Engineer: The target is a bacterial transcriptional repressor: MLTKWRKLVLDVINSSEKPLNAEDIYRLNNFKPNLSTVYRALNYLEKKSYISSVSFDGGTKYYFSKDKHFHFLYCTNCGKIEVFEECMASELEKKIKSKFGYLITDHVFYFKGLCKKCRKEVKGNE

The starting binder is a nanobody, numbered sequentially rather than by an antibody scheme: QVQLQESGGGLVQPGGSLRLSCAASGSFLAGFTSGWYRQAPGKQREQVATIGIYGSTDYADSVKGRFTISRDNAKNTVYLQMNSLKPEDTAVYYCNADYLEGVGSYSNSWGQGTQVTVSS

The two are predicted to dock like this:
């Protein structure tokens, strides 16, 4: 079912404790396969629901294992991305299912703000 | 921050063999691409061999068939087996690693180098 390169890309993503963009995957396997092949593999894997993705402010897509329940913090000043796994949506999802009758199959959740470093720069006079 | 320590260099006769080791220590985030580079006196540093986290390798033409790069992920160690050594292989050999420090954030580390001398 999966080609050699599709399985490699999937294995890289599934073994990572962090979401990865296409460039990360390319670099982590010694620049093989070529970047366009990495993108094609990612598109296939996402369409077939092997992996999930997120982007911030229209930027680069980051991919992660379907089995991971990643949520994100995004710094609007420097672009730093941090991951947390606490799920805060279960009670809200129950209310939404009751109110609207949806079968909820997925969610993507992140906060925007300022990271610790960028907060210090804003608070610091000078 | 990953710290790299090379070992295994020394003096060897032409046609001989050496095995270099590069042990990584310190804080290490996601997987890494690692490699061996060398610099002879008066020359630019050149790539010798690189290896990805899943074992894809690349070699300089001048060492292909004679040198083998490998890695032991459990020990965070990369090896360079050098066979059929020639005088032109004489150089300081450096280990290098690229690794993810955070989401979309890379860092790069070099070892201090180990001398390999091939002479009769």
């Amino acid at each position: 079912m999966l080609t050699k390169w599709r399985k490699l890309v999937l294995d890289v993503i599934n073994s990572s404790e962090k979401p990865l963009n296409a460039e990360d995957i390319y670099r982590l396997n010694n620049f093989k396969p070529n970047l366009s092949t990495v993108y094609r593999a990612l598109n296939y894997l996402e369409k077939k629901s092997y992996i999930s993705s997120v982007s911030f402010d229209g930027g680069t897509k980051y991919y992660f294992s379907k089995d991971k329940h990643f949520h994100f913090l995004y710094c609007t000043n420097c672009g730093k991305i941090e991951v947390f796994e606490e799920c805060m949506a279960s009670e809200l999802e129950k209310k939404i299912k009751s109110k609207f009758g949806y079968l909820i199959t997925d969610h993507v959740f992140y906060f925007k703000g300022l990271c610790k470093k960028c907060r210090k720069e804003v608070k610091g006079n000078e | 921050q990953v710290q790299l320590q090379e070992s295994g260099g020394g003096l060897v006769q032409p046609g001989g063999s050496l095995r270099l080791s590069c042990a990584a220590s310190g804080s290490f985030l996601a997987g890494f691409t690692s490699g061996w580079y060398r610099q002879a006196p008066g020359k630019q540093r050149e790539q010798v061999a690189t290896i990805g986290i899943y074992g894809s390798t690349d070699y300089a033409d001048s060492v292909k068939g004679r040198f083998t790069i490998s890695r032991d992920n459990a020990k965070n160690t990369v090896y360079l087996q050098m066979n059929s050594l020639k005088p032109e292989d004489t150089a300081v050999y450096y280990c290098n690693a690229d690794y993810l420090e955070g989401v979309g954030s890379y860092s790069n580390s070099w070892g201090q180098g180990t001398q390999v001398t091939v002479s009769s």

Where does it sit?

Analyst: Against the target's helices bearing D11, V12, S15, D24, R27 and L28, and nearby loop residues such as K18 and N30. The binder's CDR2 hydrogen-bonds to N30, while its CDR3 lies across D24 and R27. All structures and binding changes here are computed, and none is confirmed by measurement.

Engineer: How does T50P+S56T change affinity?

Analyst: It is predicted to lower it. Both CDR2 residues hydrogen-bond to target N30 in the parent sequence, and the variant cannot be placed reliably. Proline lacks threonine's hydroxyl and backbone NH, a plausible cost, though S56T may contribute.

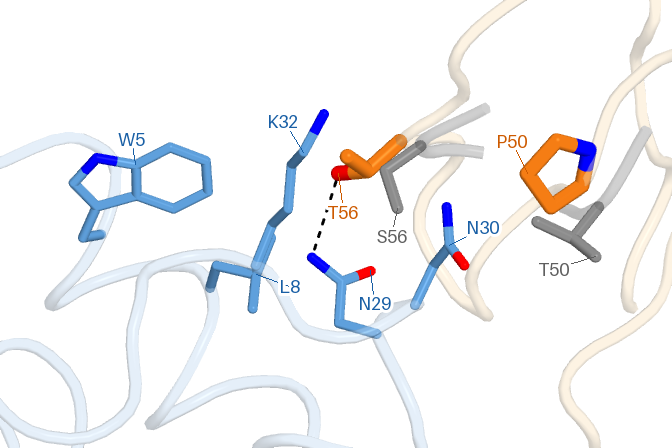
T50P+S56T near target N29 and N30, with old side chains gray, new ones orange and target residues blue. The close-ups each come from a single predicted structure, whose polar contacts are dashed; the description keeps to bonds found in a majority of the models.

Engineer: Would I51T+L100Y lose grip?

Analyst: Yes, its predicted grip loosens, and its position becomes uncertain. Binder I51 only grazes target N30, but L100 in CDR3 rests against target D24 and L28, where tyrosine may be too bulky.

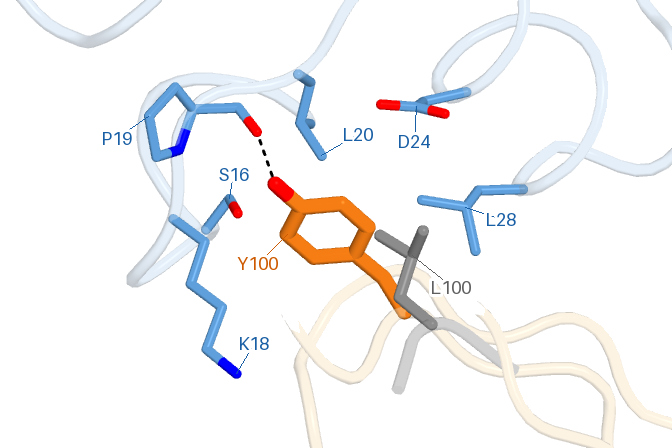
L100Y with target K18, L20, D24 and L28.

Engineer: Does Y54V weaken or strengthen the grip?

Analyst: It strengthens it in the model. This CDR2 tyrosine hydrogen-bonds to target S15 and the D11 backbone. Valine gives up those bonds, keeps contact with D11 and V12, and adds L8. Binder I53 settles against target V12 and S15, and binder S56 bonds to target N29, although binder T33 loses its bonds to the R27 and L28 backbone. A compact hydrophobic group seems to seat CDR2 better. Y54V joins the parent sequence.

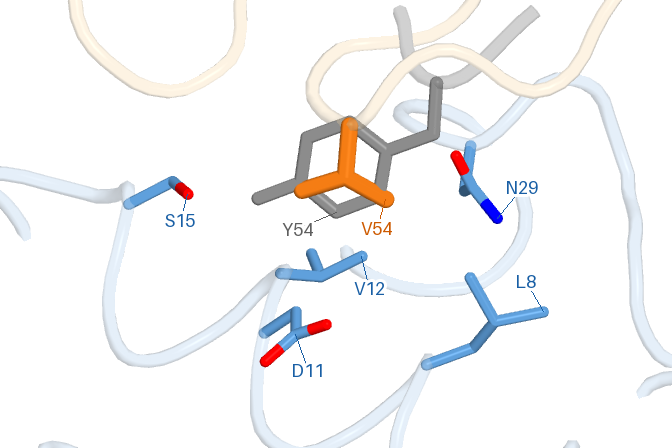
Y54V with target L8, D11, V12 and S15.

Engineer: Is G52N+D58K an improvement or a regression?

Analyst: A large predicted regression, with no dependable binding geometry. In CDR2, G52 lies close to target L28, N29 and N30, while D58 brushes N30 and K32. Asparagine may not fit, or lysine may repel K32.

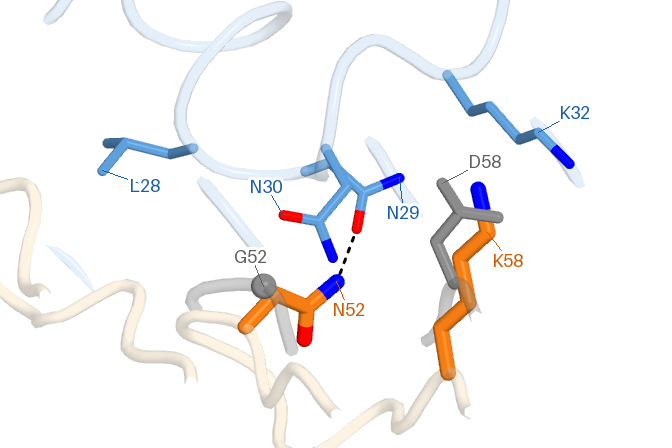
G52N+D58K with target L28, N29, N30 and K32.

Engineer: Is G31Y+L100I favourable or unfavourable?

Analyst: Strongly unfavourable for this parent sequence, by prediction. G31 in CDR1 skims target L28, and L100 now only skims K18, L20, D24 and L28. The variant has no clear placement, and such light contacts do not explain why.

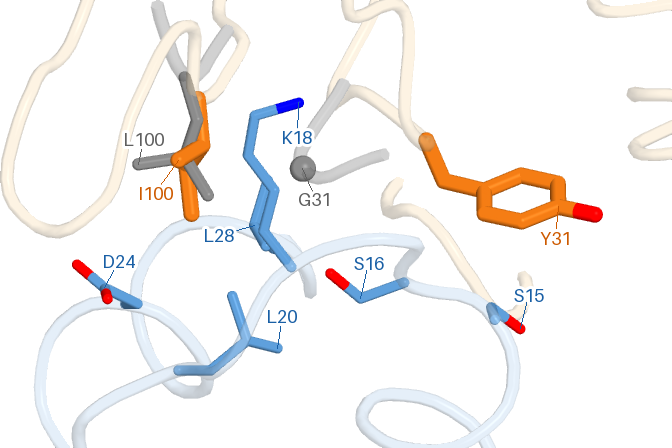
G31Y+L100I with target S15, K18, L20, D24 and L28.

Engineer: With G52N+D58I, is binding increased, decreased or unchanged?

Analyst: Sharply decreased in the model, with no settled arrangement. Binder position 58, near target K32, is neutral this time, so charge repulsion cannot explain both results. The shared G52N is suspect, but so is losing D58.

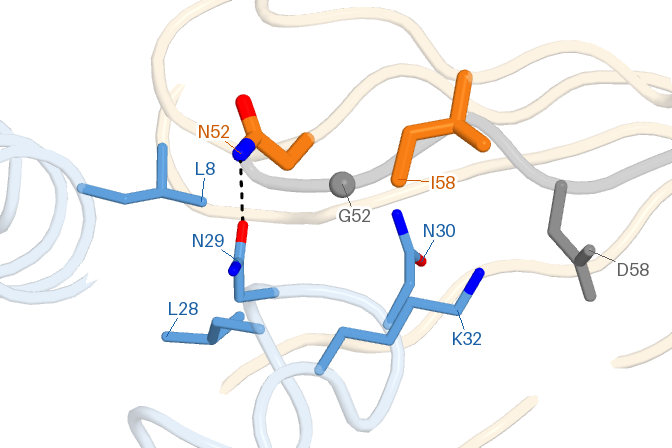
G52N+D58I with target L28, N29, N30 and K32.

Engineer: What does G104F do to affinity?

Analyst: It probably lowers it greatly. This CDR3 glycine sits lightly against target D24 and Y62, and with phenylalanine the model cannot settle on a complex. The loop may need glycine's small size or backbone freedom.

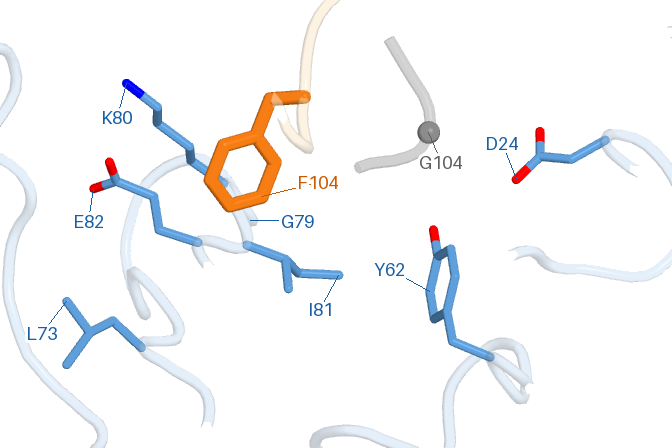
G104F laid onto the parent sequence's pose, with target D24, Y62 and I81.

Engineer: If S56E+G104Y were made, would its grip loosen?

Analyst: Yes, substantially, and the prediction offers no reliable placement. Glutamate replaces the small binder serine that bonds to target N29 and N30. Position 104 again receives an aromatic ring, which could be enough to explain the loss.

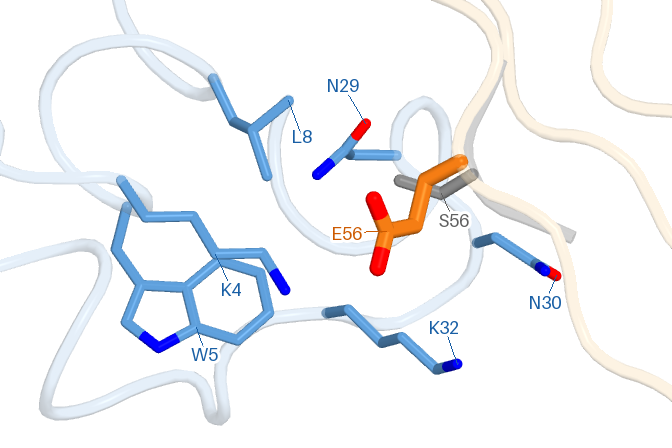
S56E with target N29, N30 and K32.

Engineer: Is the hold weaker or stronger with I51L+T57P?

Analyst: Weaker, as modelled. Binder T57 makes a backbone hydrogen bond to target K32, which proline, lacking an NH, only brushes. L51 has no lasting contact, and binder S56 loses its bonds to target N29 and N30. Proline may distort this stretch of CDR2, though it is not tested alone.

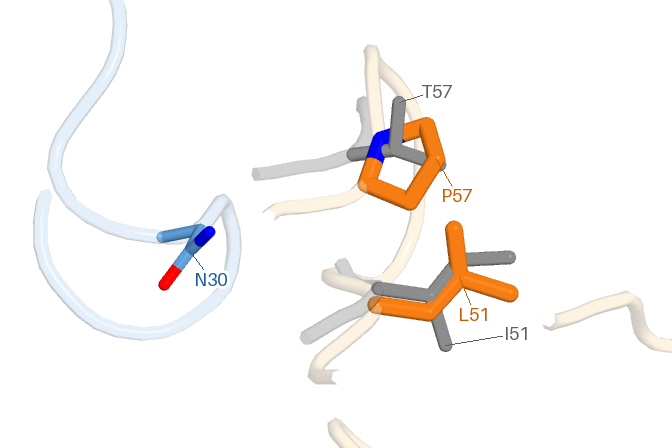
I51L+T57P with target N30.

Engineer: Does T33K+D98F improve on the parent sequence or regress?

Analyst: It improves predicted binding. In CDR1, T33 hardly reaches target R27 and L28, whereas the longer lysine hydrogen-bonds to N30. In CDR3, D98 trades its salt bridge with R27 for a ring lying against R27 and L28, while binder Y106 loses contact with L28. Covering those side chains may be worth more than pairing charges, but the credit belongs to the pair. Both are carried forward.

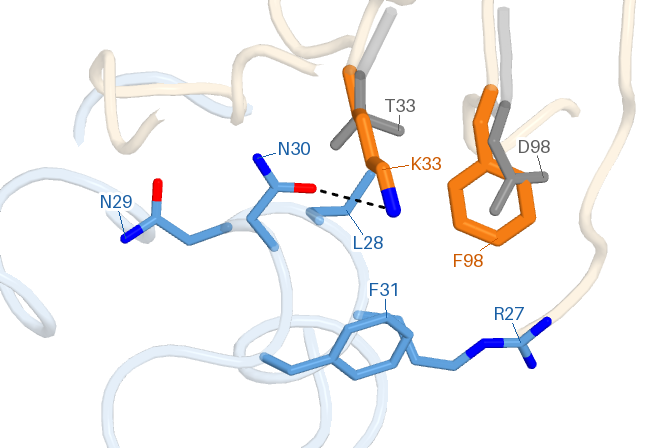
T33K+D98F with target R27, L28 and N30.

Engineer: State whether G52R is favourable for binding.

Analyst: It is predicted to be very unfavourable, leaving no trustworthy complex. This single mutation implicates binder position 52 directly. As with asparagine, there may be no room for a side chain beside target L28, N29 and N30.

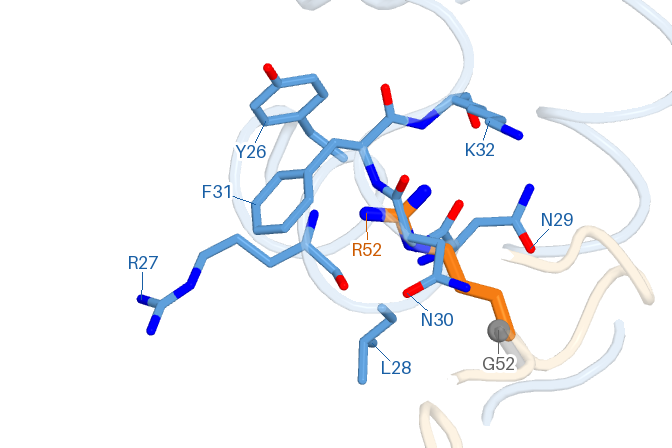
G52R laid onto the parent sequence's pose, with target L28, N29 and N30.

Engineer: How would you classify the effect of K33A+L100I?

Analyst: Predicted binding is essentially unchanged. A33 loses the bond to target N30 but touches L28, and I100 swaps target K18 for L20 while keeping D24 and L28. CDR2 loses some contacts with target N29 and N30, while binder S56 gains a bond to the N29 backbone and Y106 one to R27. The changes may offset each other. The parent sequence stays.

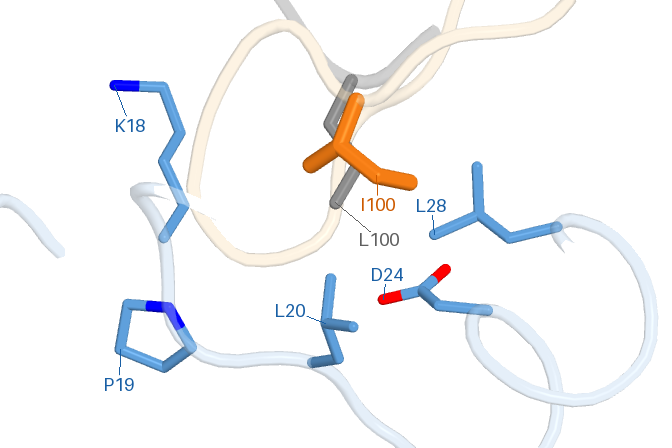
L100I with target K18, L20, D24 and L28.

Engineer: How does D58P affect affinity?

Analyst: It probably lowers it a great deal, and the binder's placement becomes doubtful. Binder D58 only grazes target N30, so lost contact explains little. Proline may disturb the backbone, or the aspartate may matter indirectly.

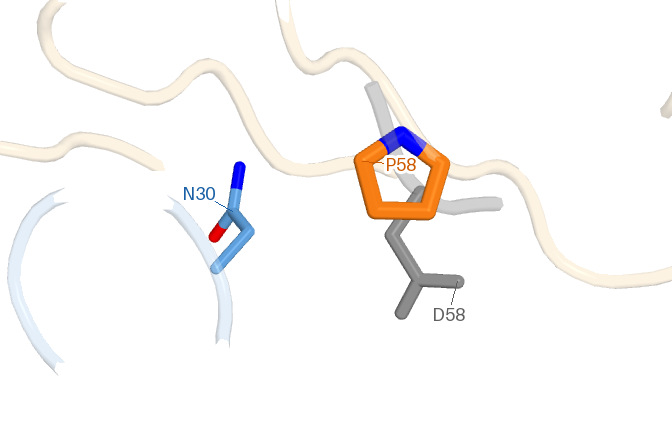
D58P with target N30.

Engineer: Would G52N+E101K lose its hold?

Analyst: Yes, a much looser hold is predicted, without a definite pose. Binder G52 again gains a side chain beside target L28 to N30. E101 in CDR3 lies near target K18, so lysine there could add repulsion, but its share is unknown.

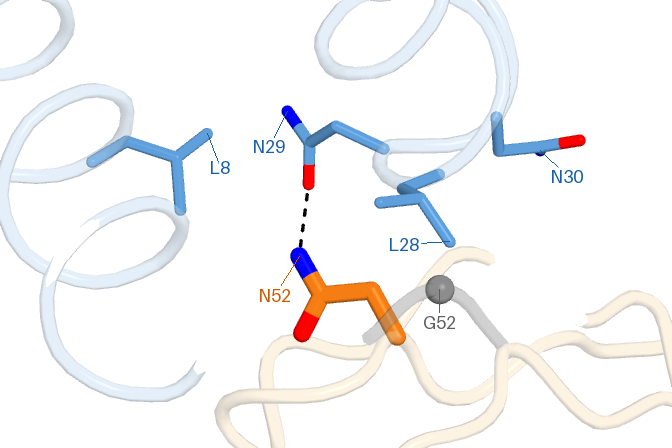
G52N with target L28, N29 and N30.

Engineer: Does F98Y strengthen the grip or weaken it?

Analyst: It weakens the computed grip. Binder F98 covers target R27 and L28, while tyrosine keeps only L28, and binder Y106 also comes off R27. The added hydroxyl apparently disturbs how both rings meet the arginine.

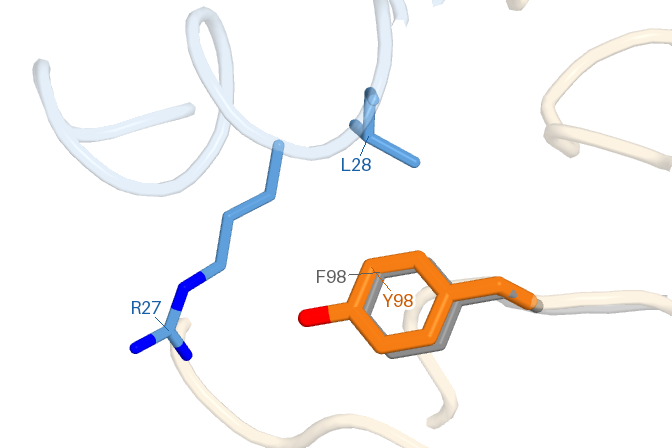
F98Y with target R27 and L28.

Engineer: In binding terms, is I53Y+Y99F a gain or a regression?

Analyst: A large regression is expected, and no convincing complex emerges. Binder I53 nestles among target V12, S15, L28 and N29, with a backbone bond to L28, so tyrosine may overfill the space. Y99 in CDR3 only grazes L28, making it the less obvious suspect.

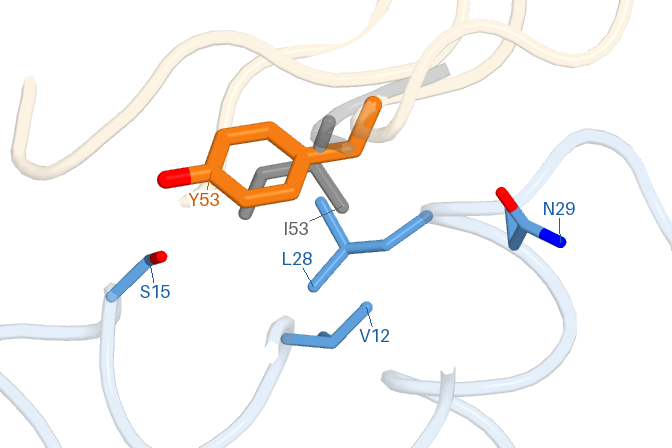
I53Y with target V12, S15, L28 and N29.

Engineer: Is D58N+F98P unfavourable or favourable?

Analyst: Highly unfavourable in the prediction, with the pose unresolved. Proline removes the binder's ring from target R27 and L28 and constrains CDR3. D58N, near target N30, is chemically milder, but cannot be cleared.

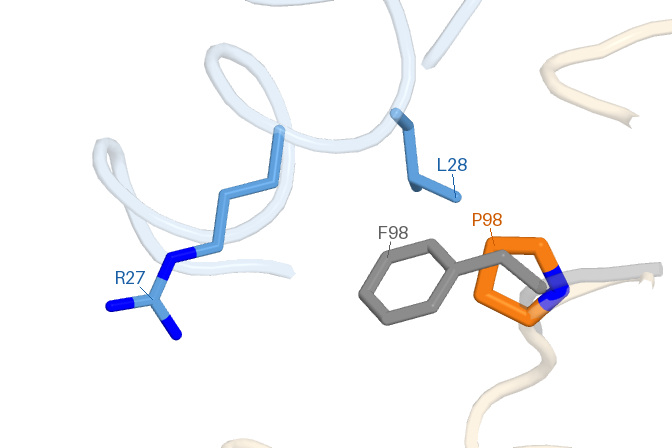
F98P with target R27 and L28.

Engineer: On the current parent sequence, does G31Y+L100I increase binding, decrease it or leave it unchanged?

Analyst: It greatly increases predicted binding. Binder G31 only brushes target S15, whereas tyrosine lies against E17. I100 exchanges target K18 for L20, keeping D24 and L28. Binder Y99 now bonds to E17 and meets K18, and K33 touches L28, although I53 and V54 lose contacts with target N29, and V103 with P19.

This same pair fares badly before T33K+D98F is present, so those mutations may position the loops to accommodate it. Neither G31Y nor L100I is tested alone. Both are kept.

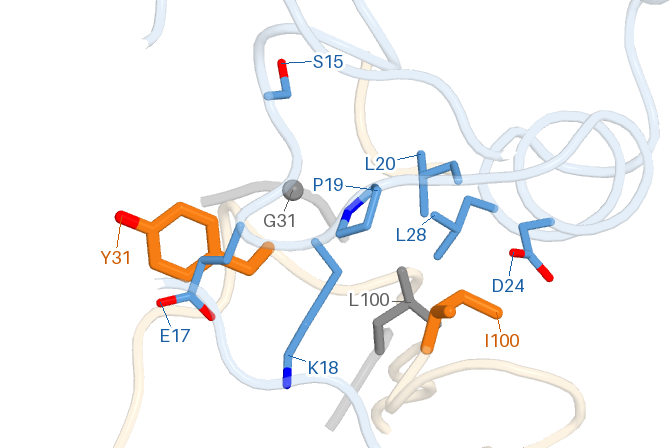
G31Y+L100I with target E17, K18, L20, D24 and L28.

Engineer: Which design is best overall?

Analyst: The one carrying G31Y+T33K+Y54V+D98F+L100I, predicted to bind far better than the start, with a confidently modelled interface: QVQLQESGGGLVQPGGSLRLSCAASGSFLAYFKSGWYRQAPGKQREQVATIGIVGSTDYADSVKGRFTISRDNAKNTVYLQMNSLKPEDTAVYYCNAFYIEGVGSYSNSWGQGTQVTVSS

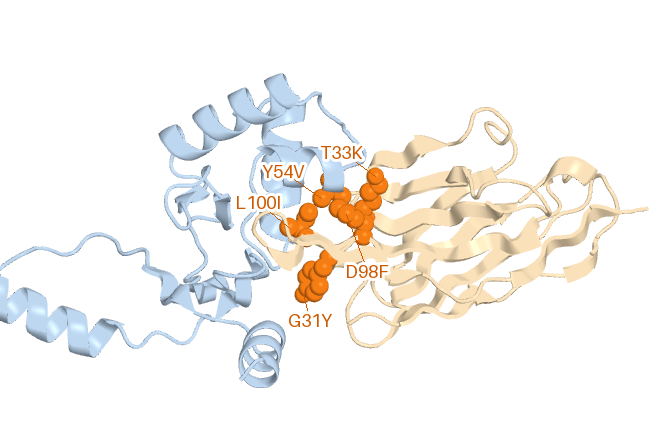
The final complex, with the target pale blue, the binder pale orange and side chains differing from the start as orange spheres.

Engineer: What does this target want from a binder?

Analyst: The predictions favour hydrophobic side chains of the right size along its helices: binder V54 against target L8, D11 and V12, I53 between V12 and L28, F98 over R27 and L28, and I100 against L20, D24 and L28. Binder Y106 also covers R27.

Around that core, they favour hydrogen-bonding groups. Binder T50, S56, T57 and the seemingly replaceable K33 engage the target's N29 to K32 loop. Binder Y31 and Y99 meet target E17, with Y31+I100 paying off only alongside K33+F98. Binder E101 and V103 make backbone bonds to target I81 and G79, and V103 also rests on target F56, Y62 and Y74.

On the binder, the predictions favour keeping G52 and G104, and probably D58. They argue against tyrosine at 54 or 98 and, less certainly because other mutations accompany them, against tyrosine at 53 or 100. Every variant with a new proline, at 50, 57, 58 or 98, is predicted to bind worse.